The surface this nanobody covers in the models is a patch of beta strands, bordered by loops and a short, alanine-rich helix. It belongs to a DUF3551 domain-containing protein from Actinomadura. All structures and outcomes here come from computation rather than measurement.

The target sequence: MSNPMTRFRAAGVVLAALAGLGIAPAPGASAEQAAATGYMHLCRNNNGTACTAYSPAGACRPMAPAVFKSAINGSNQGQYVYPSHNCQGPGRYLPPSAHVNDYTIRSYRHS

The starting nanobody: QVQLQESGGGLVQAGGSLRLSCAASGNIDALRNAGWYRQAPGKEREFVAAIYRGGITVYADSVKGRFTISRDNAKNTVYLQMNSLKPEDTAVYYCASNFFRYWGQGTQVTVSS

Folding the sequences together gives this model.
């Protein structure tokens, strides 16, 4: 099991609840379904563009065969990113809202 | 407690533009980290754009170059300017804030051919 693109689906489309999706957006639950952790954005370009959103990691998450060149931690959890496959060796800590450009990323984990 | 209210959705022809707004109440830091998500019928919710502390912005590949996220701190409001709209942009658009702890109710965007 490698790349959970399993997304938190907030309360869906909601016109009736607190103006959130709670009522119907497809799945969505209302605004109070909220306890989402946010996303790690792993980006193919070295400047924070061409990004794919992933859940923040717990244990080390290898990304092979994908290789990324920048990242933005859009989650509420500290994360480490690594040029190695298995979160080994030197890595870069990204607290919430931090980013790194021009940095090869092949794996990431919770801090 | 933070509440988010989206507005600005509607029906628009392909190639047209819409500007979505997300106004937050309750906490002046509510939109320091904020984003837009969308869900089309039968699909899972997907990331569209986010703005983070320091003004850092991120876009999904499918909207890059066409959509712009921005924030007006004085109005406690985040915007999504959507240009060059395509039928595949049809979805309910959701605002989320503060690392996805709070979600709005969504606003429908429908792009006709």
């Amino acid at each position: 099991m490698s790349n959970p693109m399993t997304r938190f689906r907030a309360a869906g489309v909601v016109l009736a609840a607190l103006a959130g999706l709670g009522i119907a957006p497809a799945p969505g639950a209302s605004a109070e379904q909220a306890a989402a952790t946010g996303y790690m954005h792993l980006c193919r370009n070295n400047n924070g563009t061409a990004c794919t959103a992933y859940s923040p990691a717990g244990a080390c998450r290898p990304m092979a065969p994908a290789v990324f060149k920048s990242a933005i931690n859009g989650s509420n959890q500290g994360q480490y990113v690594y040029p190695s496959h298995n979160c080994q060796g030197p890595g870069r800590y990204l607290p919430p809202s931090a980013h790194v450009n021009d940095y090869t990323i092949r794996s990431y984990r919770h801090s | 407690q933070v509440q988010l209210q989206e507005s600005g959705g509607g029906l628009v022809q392909a190639g047209g533009s819409l500007r979505l707004s997300c106004a937050a109440s309750g906490n002046i830091d509510a939109l320091r980290n904020a984003g837009w998500y969308r869900q089309a019928p039968g699909k899972e919710r997907e990331f569209v754009a986010a703005i983070y502390r320091g003004g850092i912005t991120v876009y999904a590949d499918s909207v890059k170059g066409r959509f712009t996220i921005s924030r007006d701190n004085a109005k406690n409001t985040v915007y999504l300017q959507m240009n060059s709209l395509k039928p595949e942009d049809t979805a309910v658009y959701y605002c989320a804030s503060n690392f996805f702890r709070y979600w709005g109710q969504g606003t429908q965007v429908t792009v006709s051919s």

Residues are numbered sequentially along each chain, not by an antibody scheme. Each variant mutates the parent sequence, meaning the best nanobody so far. The starting design has no reliably modelled position on the target.

Once tyrosine 52 to phenylalanine is introduced in CDR2, the nanobody's second binding loop, the predicted interaction weakens. The mutation removes only a hydroxyl group, but neither design docks convincingly, so contacts cannot explain the loss.

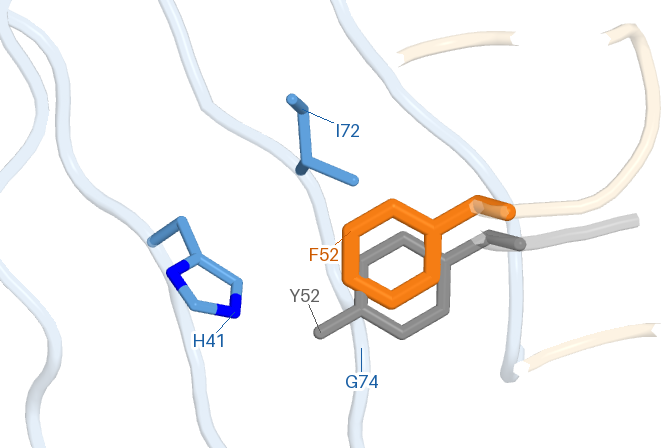
Tyrosine 52 to phenylalanine, with the old side chain in gray, the new one in orange and target residues His41, Ile72 and Gly74 in blue. Here and below, any dashes link polar atoms that lie close in one sampled model; some don't hold up in repeat predictions, and the text doesn't count them.

If tyrosine 52 to arginine goes ahead instead, the parent sequence remains the better predicted binder. A flexible, positively charged side chain replaces the ring, and the nanobody's placement stays uncertain.

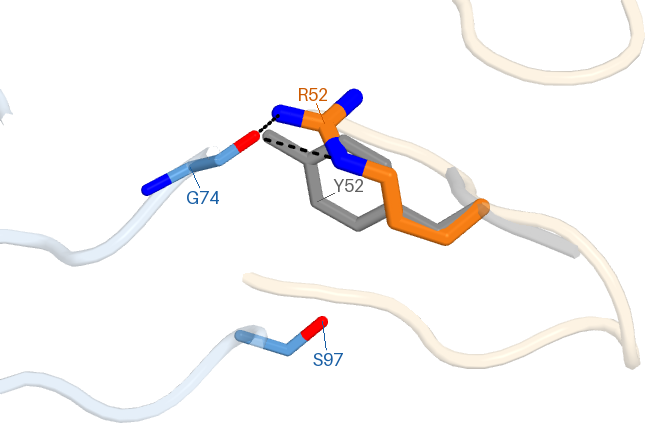
Tyrosine 52 to arginine near target Gly74 and Ser97, with the old binder laid onto the new pose.

For tyrosine 59 to phenylalanine, also in CDR2, the prediction is roughly unchanged binding. The new ring only grazes target Cys51, and the mutation is not carried forward.

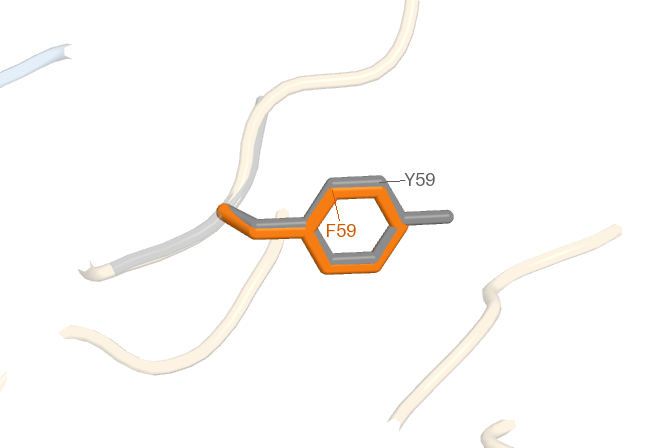
Tyrosine 59 to phenylalanine, with the old binder laid onto the new pose and no target residue close enough to draw.

Given phenylalanine 99 to tyrosine in CDR3, the third binding loop, the variant is expected to bind far better than the parent sequence. The nanobody now has a defined pose, in which Tyr99 rests against target Gly74, Ser75, Asn76 and Pro96. It also hydrogen bonds to target Ser97 and, backbone to backbone, to Gly38. The added hydroxyl may help settle this version of the loop. This variant becomes the parent sequence.

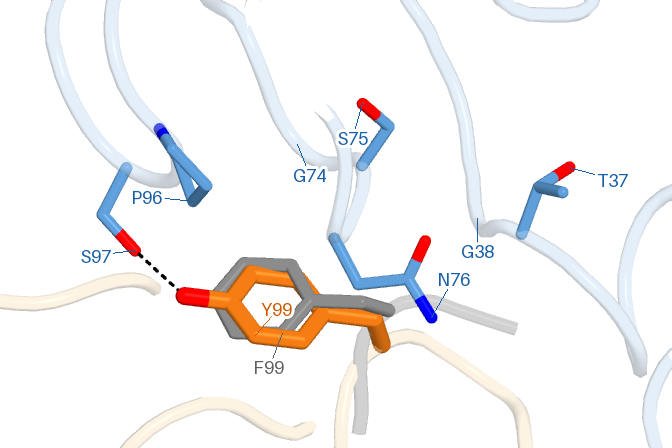
Phenylalanine 99 to tyrosine among target Gly38, Gly74, Ser75, Asn76, Pro96 and Ser97.

Once arginine 53 to histidine in CDR2 and phenylalanine 100 to threonine in CDR3 are introduced together, the modelled interaction strengthens. Position 53 just brushes target Ser97 before and after. Where Phe100 lay against target Tyr39, the smaller Thr100 touches both Gly38 and Tyr39 and hydrogen bonds to the Gly38 backbone.

The pose shifts too. Nanobody Asn33 gains a hydrogen bond to target Ser97, nanobody Phe47 leaves target Tyr39, and Tyr99 loses its bond to target Gly38 and its packing against Pro96. This variant alone cannot divide the credit, and both mutations are carried forward.

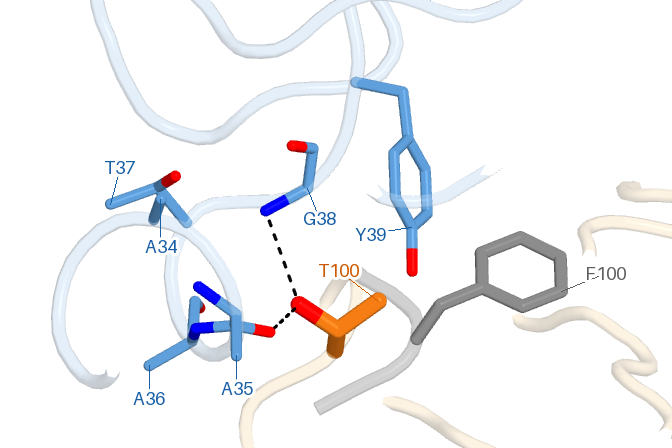
Phenylalanine 100 to threonine beside the target stretch from Ala34 to Tyr39.

If tyrosine 99 to phenylalanine and threonine 100 to phenylalanine both go ahead, the parent sequence is predicted to be the better binder by far. Phe99 meets target Ser75, Asn76 and Pro96, without tyrosine's Gly74 contact or Ser97 hydrogen bond. Phe100 gives up threonine's hold on target Gly38 and Tyr39 and scarcely reaches Ala35. As the nanobody moves, its Phe47 and Trp103 pick up target Tyr39 and Ala35 respectively, while its Val58 loses target Ile72. Either mutation could be responsible on this evidence.

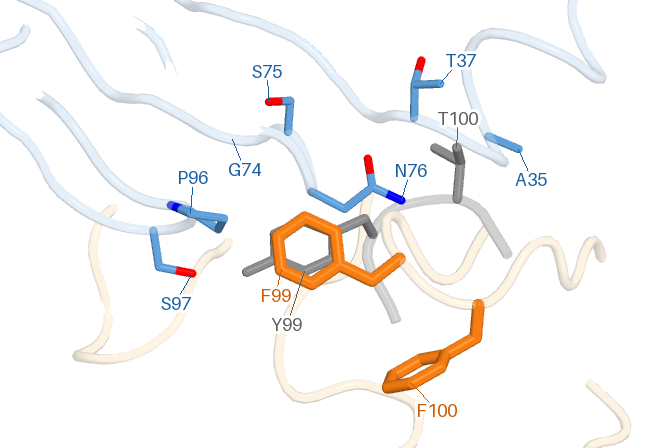
Tyrosine 99 to phenylalanine and threonine 100 to phenylalanine, with target Ala35, Ser75, Asn76, Pro96 and Ser97.

For tyrosine 52 to histidine, the computed verdict is much weaker binding. In the parent sequence, Tyr52 hydrogen bonds to target His41 and lies against His41, Ile72 and Gly74. With histidine, no dependable pose emerges. Its smaller ring probably cannot supply the same reach and packing.

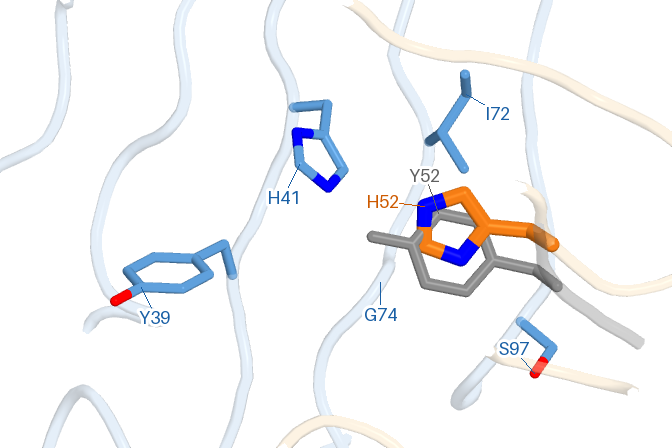
Tyrosine 52 to histidine near target Tyr39, His41, Ile72, Gly74 and Ser97.

Given threonine 100 to glutamine, the variant is expected to fall far short of the parent sequence. Glutamine keeps the hydrogen bond to the target's Gly38 backbone and the contact with Tyr39, but no longer packs against Gly38. The pose shifts, and nanobody Phe47 loses target Ala53. The hydrogen bond alone seems insufficient, and threonine's compact shape may matter as well.

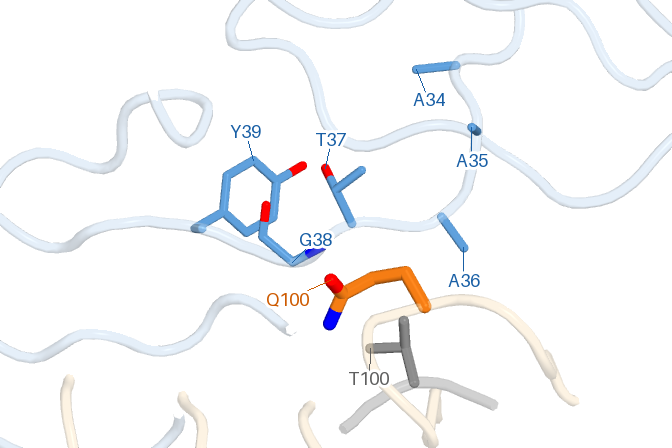
Threonine 100 to glutamine alongside target residues Ala34 through Tyr39.

Once tyrosine 52 to asparagine is introduced, the predicted interaction weakens sharply, and the nanobody can no longer be placed with confidence. Asparagine can form hydrogen bonds, but it is probably too short to replace tyrosine's bond to target His41 while also covering Ile72 and Gly74.

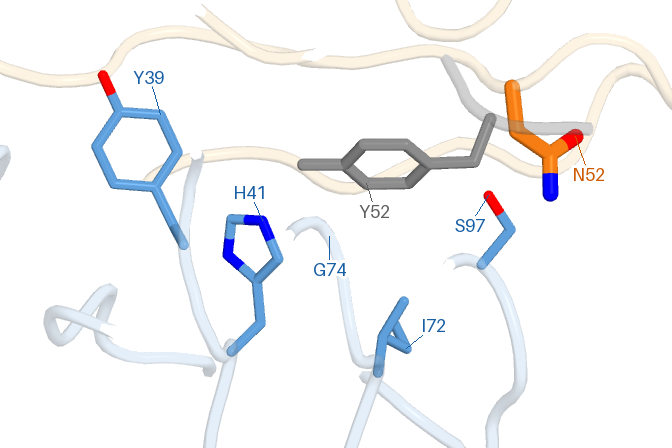
Tyrosine 52 to asparagine, laid onto the earlier pose near target His41, Ile72 and Gly74.

If valine 58 to phenylalanine goes ahead in CDR2, the parent sequence stays far ahead in predicted binding. Both side chains touch target His41, Cys51 and Ile72, so the extra bulk finds no new partner. Instead the pose changes, and nanobody Ile56 loses target Ile72 and His99. The ring may be wedging its neighbor off the surface.

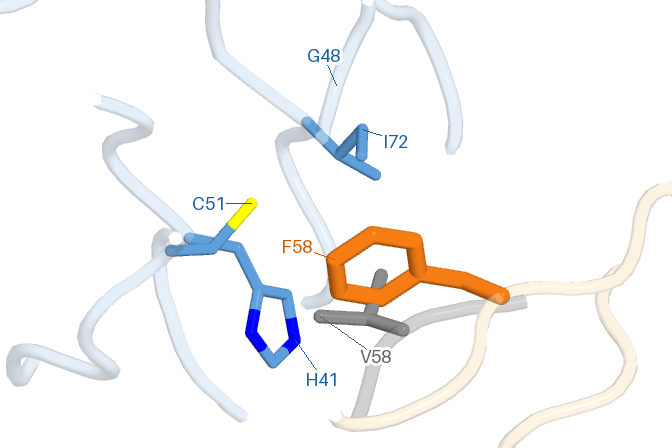
Valine 58 to phenylalanine with target His41, Gly48, Cys51 and Ile72.

For tyrosine 99 to phenylalanine on its own, the prediction is improved binding. Tyr99 touched target Gly74, Ser75 and Asn76 and hydrogen bonded to Ser97. In a shifted pose, Phe99 packs against all four, plus Pro96. That broader fit apparently outweighs losing the hydrogen bonds to target Ser97 from both Tyr99 and nanobody Asn33. This variant becomes the parent sequence.

The mutation undoes an earlier gain, so the value of the hydroxyl seems to depend on the residues at 53 and 100. The variant also differs from the much poorer double phenylalanine variant only at position 100, which isolates the benefit of threonine there.

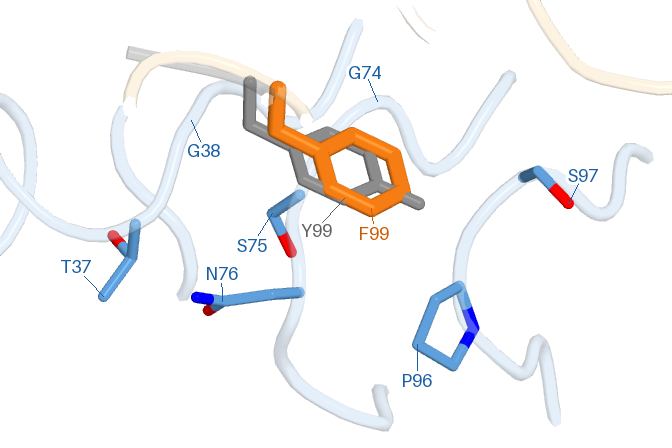
Tyrosine 99 to phenylalanine among target Gly74, Ser75, Asn76, Pro96 and Ser97.

Given phenylalanine 99 to glutamate, the variant is expected to bind far less well than the new parent sequence. The ring's contacts with target Gly74, Ser75, Asn76, Pro96 and Ser97 give way to an unresolved pose. None of those residues is positively charged, so burying a carboxylate among them is likely to be costly.

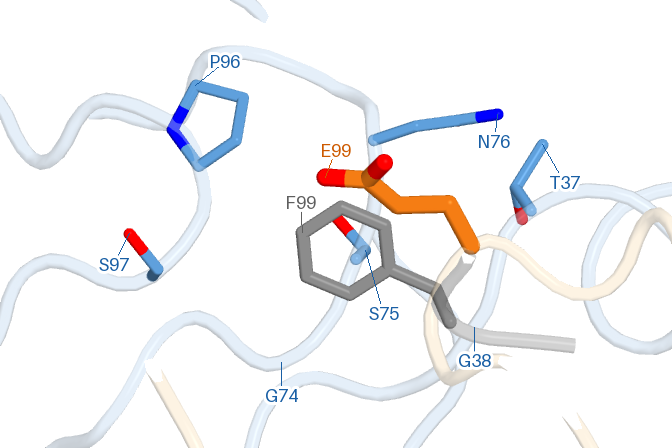
Phenylalanine 99 to glutamate, laid onto the earlier pose near target Gly74, Ser75, Asn76, Pro96 and Ser97.

Once tyrosine 52 to lysine is introduced, modelled binding drops steeply, and no trustworthy pose remains. Lysine has length, but its charged, flexible chain seems a poor substitute for a flat ring against target His41, Ile72 and Gly74.

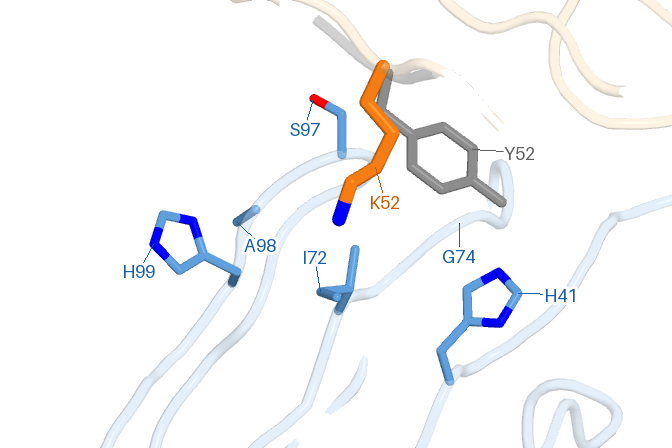
Tyrosine 52 to lysine, overlaid on the earlier pose beside target His41, Ile72, Gly74 and His99.

If tyrosine 52 to serine and isoleucine 56 to histidine go ahead together in CDR2, the parent sequence is predicted to bind far better. Both original residues lean on target Ile72, with Tyr52 also bonding to target His41 and Ile56 reaching target His99. The variant has no clear docking position. Losing the hydrophobic cover over Ile72 is a plausible cause, though the two effects cannot be separated here.

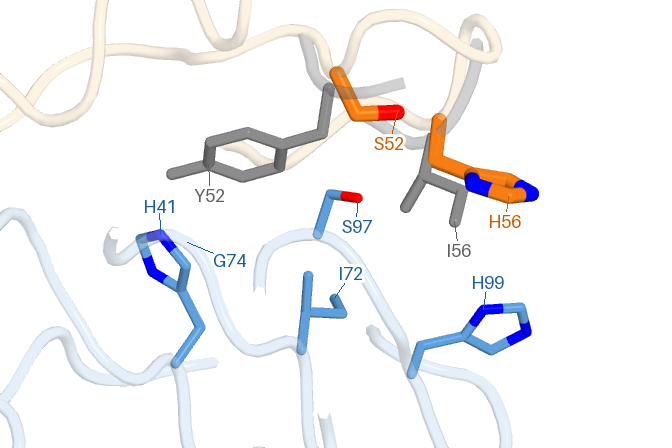
Tyrosine 52 to serine and isoleucine 56 to histidine, laid onto the earlier pose near target His41, Ile72 and His99.

For phenylalanine 99 to histidine, the computed result is much weaker binding. Histidine gains hydrogen bonds to target Ser97 and to the backbone of Gly74 and Ser75, but loses phenylalanine's packing against Gly74 and Pro96. In the altered pose, nanobody Thr100 also leaves target Tyr39. Interface hydrogen bonds replace bonds to water, so they may gain too little to repay the lost packing.

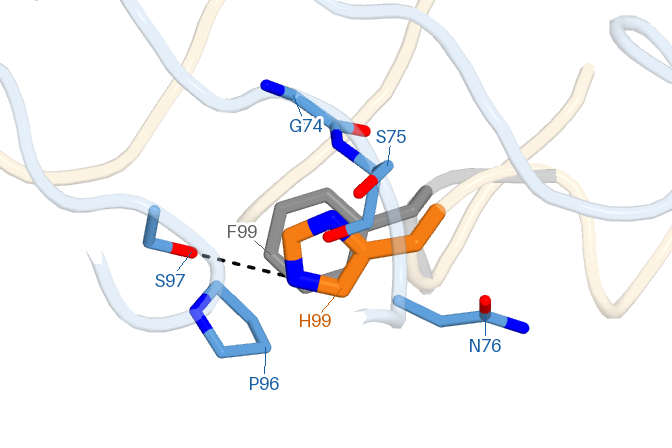
Phenylalanine 99 to histidine with target Gly74, Ser75, Asn76, Pro96 and Ser97, the old binder laid onto the new pose.

Given tyrosine 52 to serine alone, the variant is expected to trail the parent sequence by a wide margin. Its placement is again uncertain. Serine keeps a hydroxyl, but probably holds it too far from target His41 and leaves Ile72 and Gly74 uncovered. This mutation is therefore damaging even with nanobody Ile56 intact.

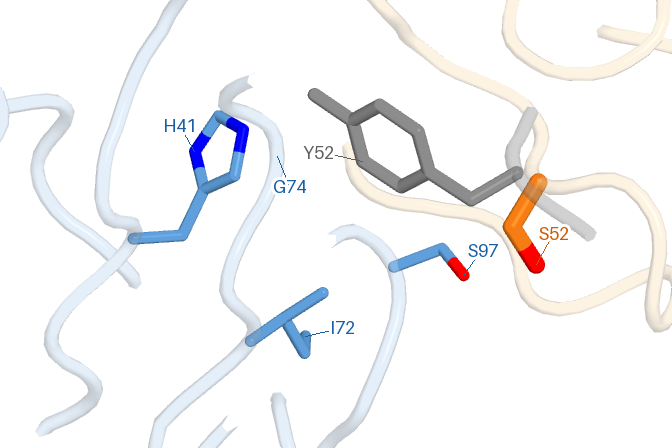
Tyrosine 52 to serine, overlaid on the earlier pose with target His41, Ile72, Gly74 and Ser97.

Once isoleucine 56 to asparagine and phenylalanine 99 to proline are introduced, the predicted interaction weakens greatly, with no reliable pose. One mutation removes a hydrophobic partner of target Ile72 and His99. The other removes the aromatic ring from the patch around target Ser75 and Pro96, and may constrain the CDR3 backbone. Either or both could account for the loss.

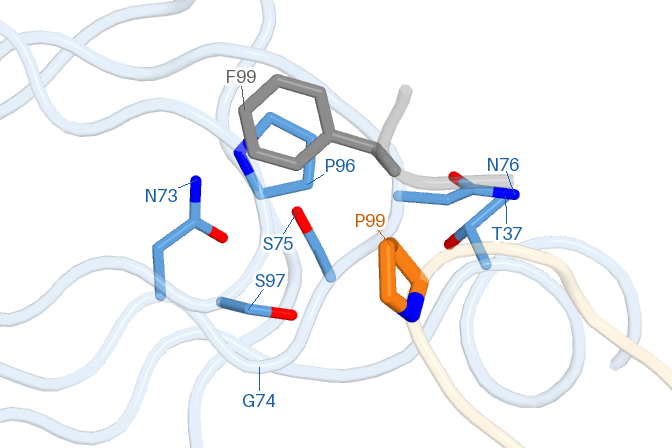
Phenylalanine 99 to proline near target Gly74, Ser75, Asn76, Pro96 and Ser97.

If threonine 100 to asparagine goes ahead, the parent sequence remains much the stronger predicted binder. Thr100 hydrogen bonds to the target backbone at Ala35 and Gly38 and nestles against Gly38 and Tyr39. Asparagine instead bonds to the backbone of target Ala34 and touches Ala35. The nanobody shifts, its Asn33 regaining a hydrogen bond to target Ser97 while its Phe99 loses that residue. The amide seems to draw the loop toward the helix at the expense of its earlier fit.

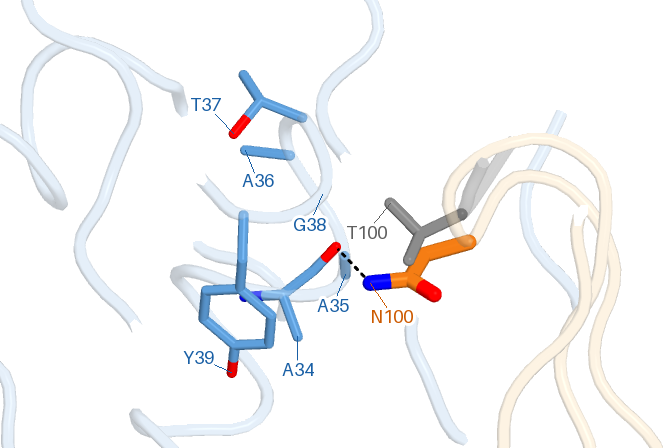
Threonine 100 to asparagine beside target Ala34, Ala35, Gly38 and Tyr39.

The best design overall is the variant that restores Phe99 while keeping His53 and Thr100. It differs from the start only by arginine 53 to histidine and phenylalanine 100 to threonine, yet it is predicted to bind far better, with a confidently modelled interface.

Its sequence: QVQLQESGGGLVQAGGSLRLSCAASGNIDALRNAGWYRQAPGKEREFVAAIYHGGITVYADSVKGRFTISRDNAKNTVYLQMNSLKPEDTAVYYCASNFTRYWGQGTQVTVSS

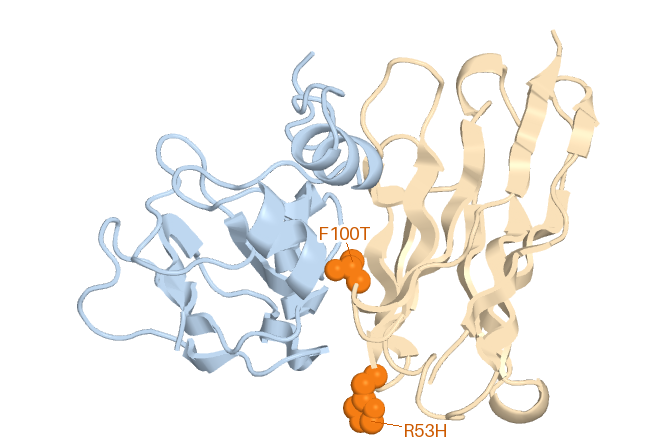
The whole final complex, with the target in pale blue, the nanobody in pale orange and the side chains that differ from the start as orange spheres.

Against this target, the predictions favor a binder built around positions 52, 99 and 100. Position 52 wants tyrosine, whose ring covers target His41, Ile72 and Gly74 and which also hydrogen bonds to His41. Every replacement tried fares worse. Position 100 wants compact, polar threonine, which bonds to the target backbone while fitting against Gly38 and Tyr39. Position 99 wants a six-membered aromatic ring on the patch around target Ser75 and Pro96, with phenylalanine preferred once His53 and Thr100 are present. The separate contribution of His53 remains unknown.

Around these, the models place aliphatic Ile56 and Val58 over target Ile72, although Ile56 is only ever mutated alongside another residue. The framework adds contacts that no variant tests: Tyr37 against target Tyr39, Phe47 against target His41 and Ala53, and a salt bridge from Asp61 to target Arg44.

The predictions argue against shortening or charging the side chain at 52, putting glutamate or histidine at 99, using an amide or phenylalanine at 100, and adding a bulky ring at 58. They favor close packing across both loops, even when an alternative offers extra hydrogen bonds.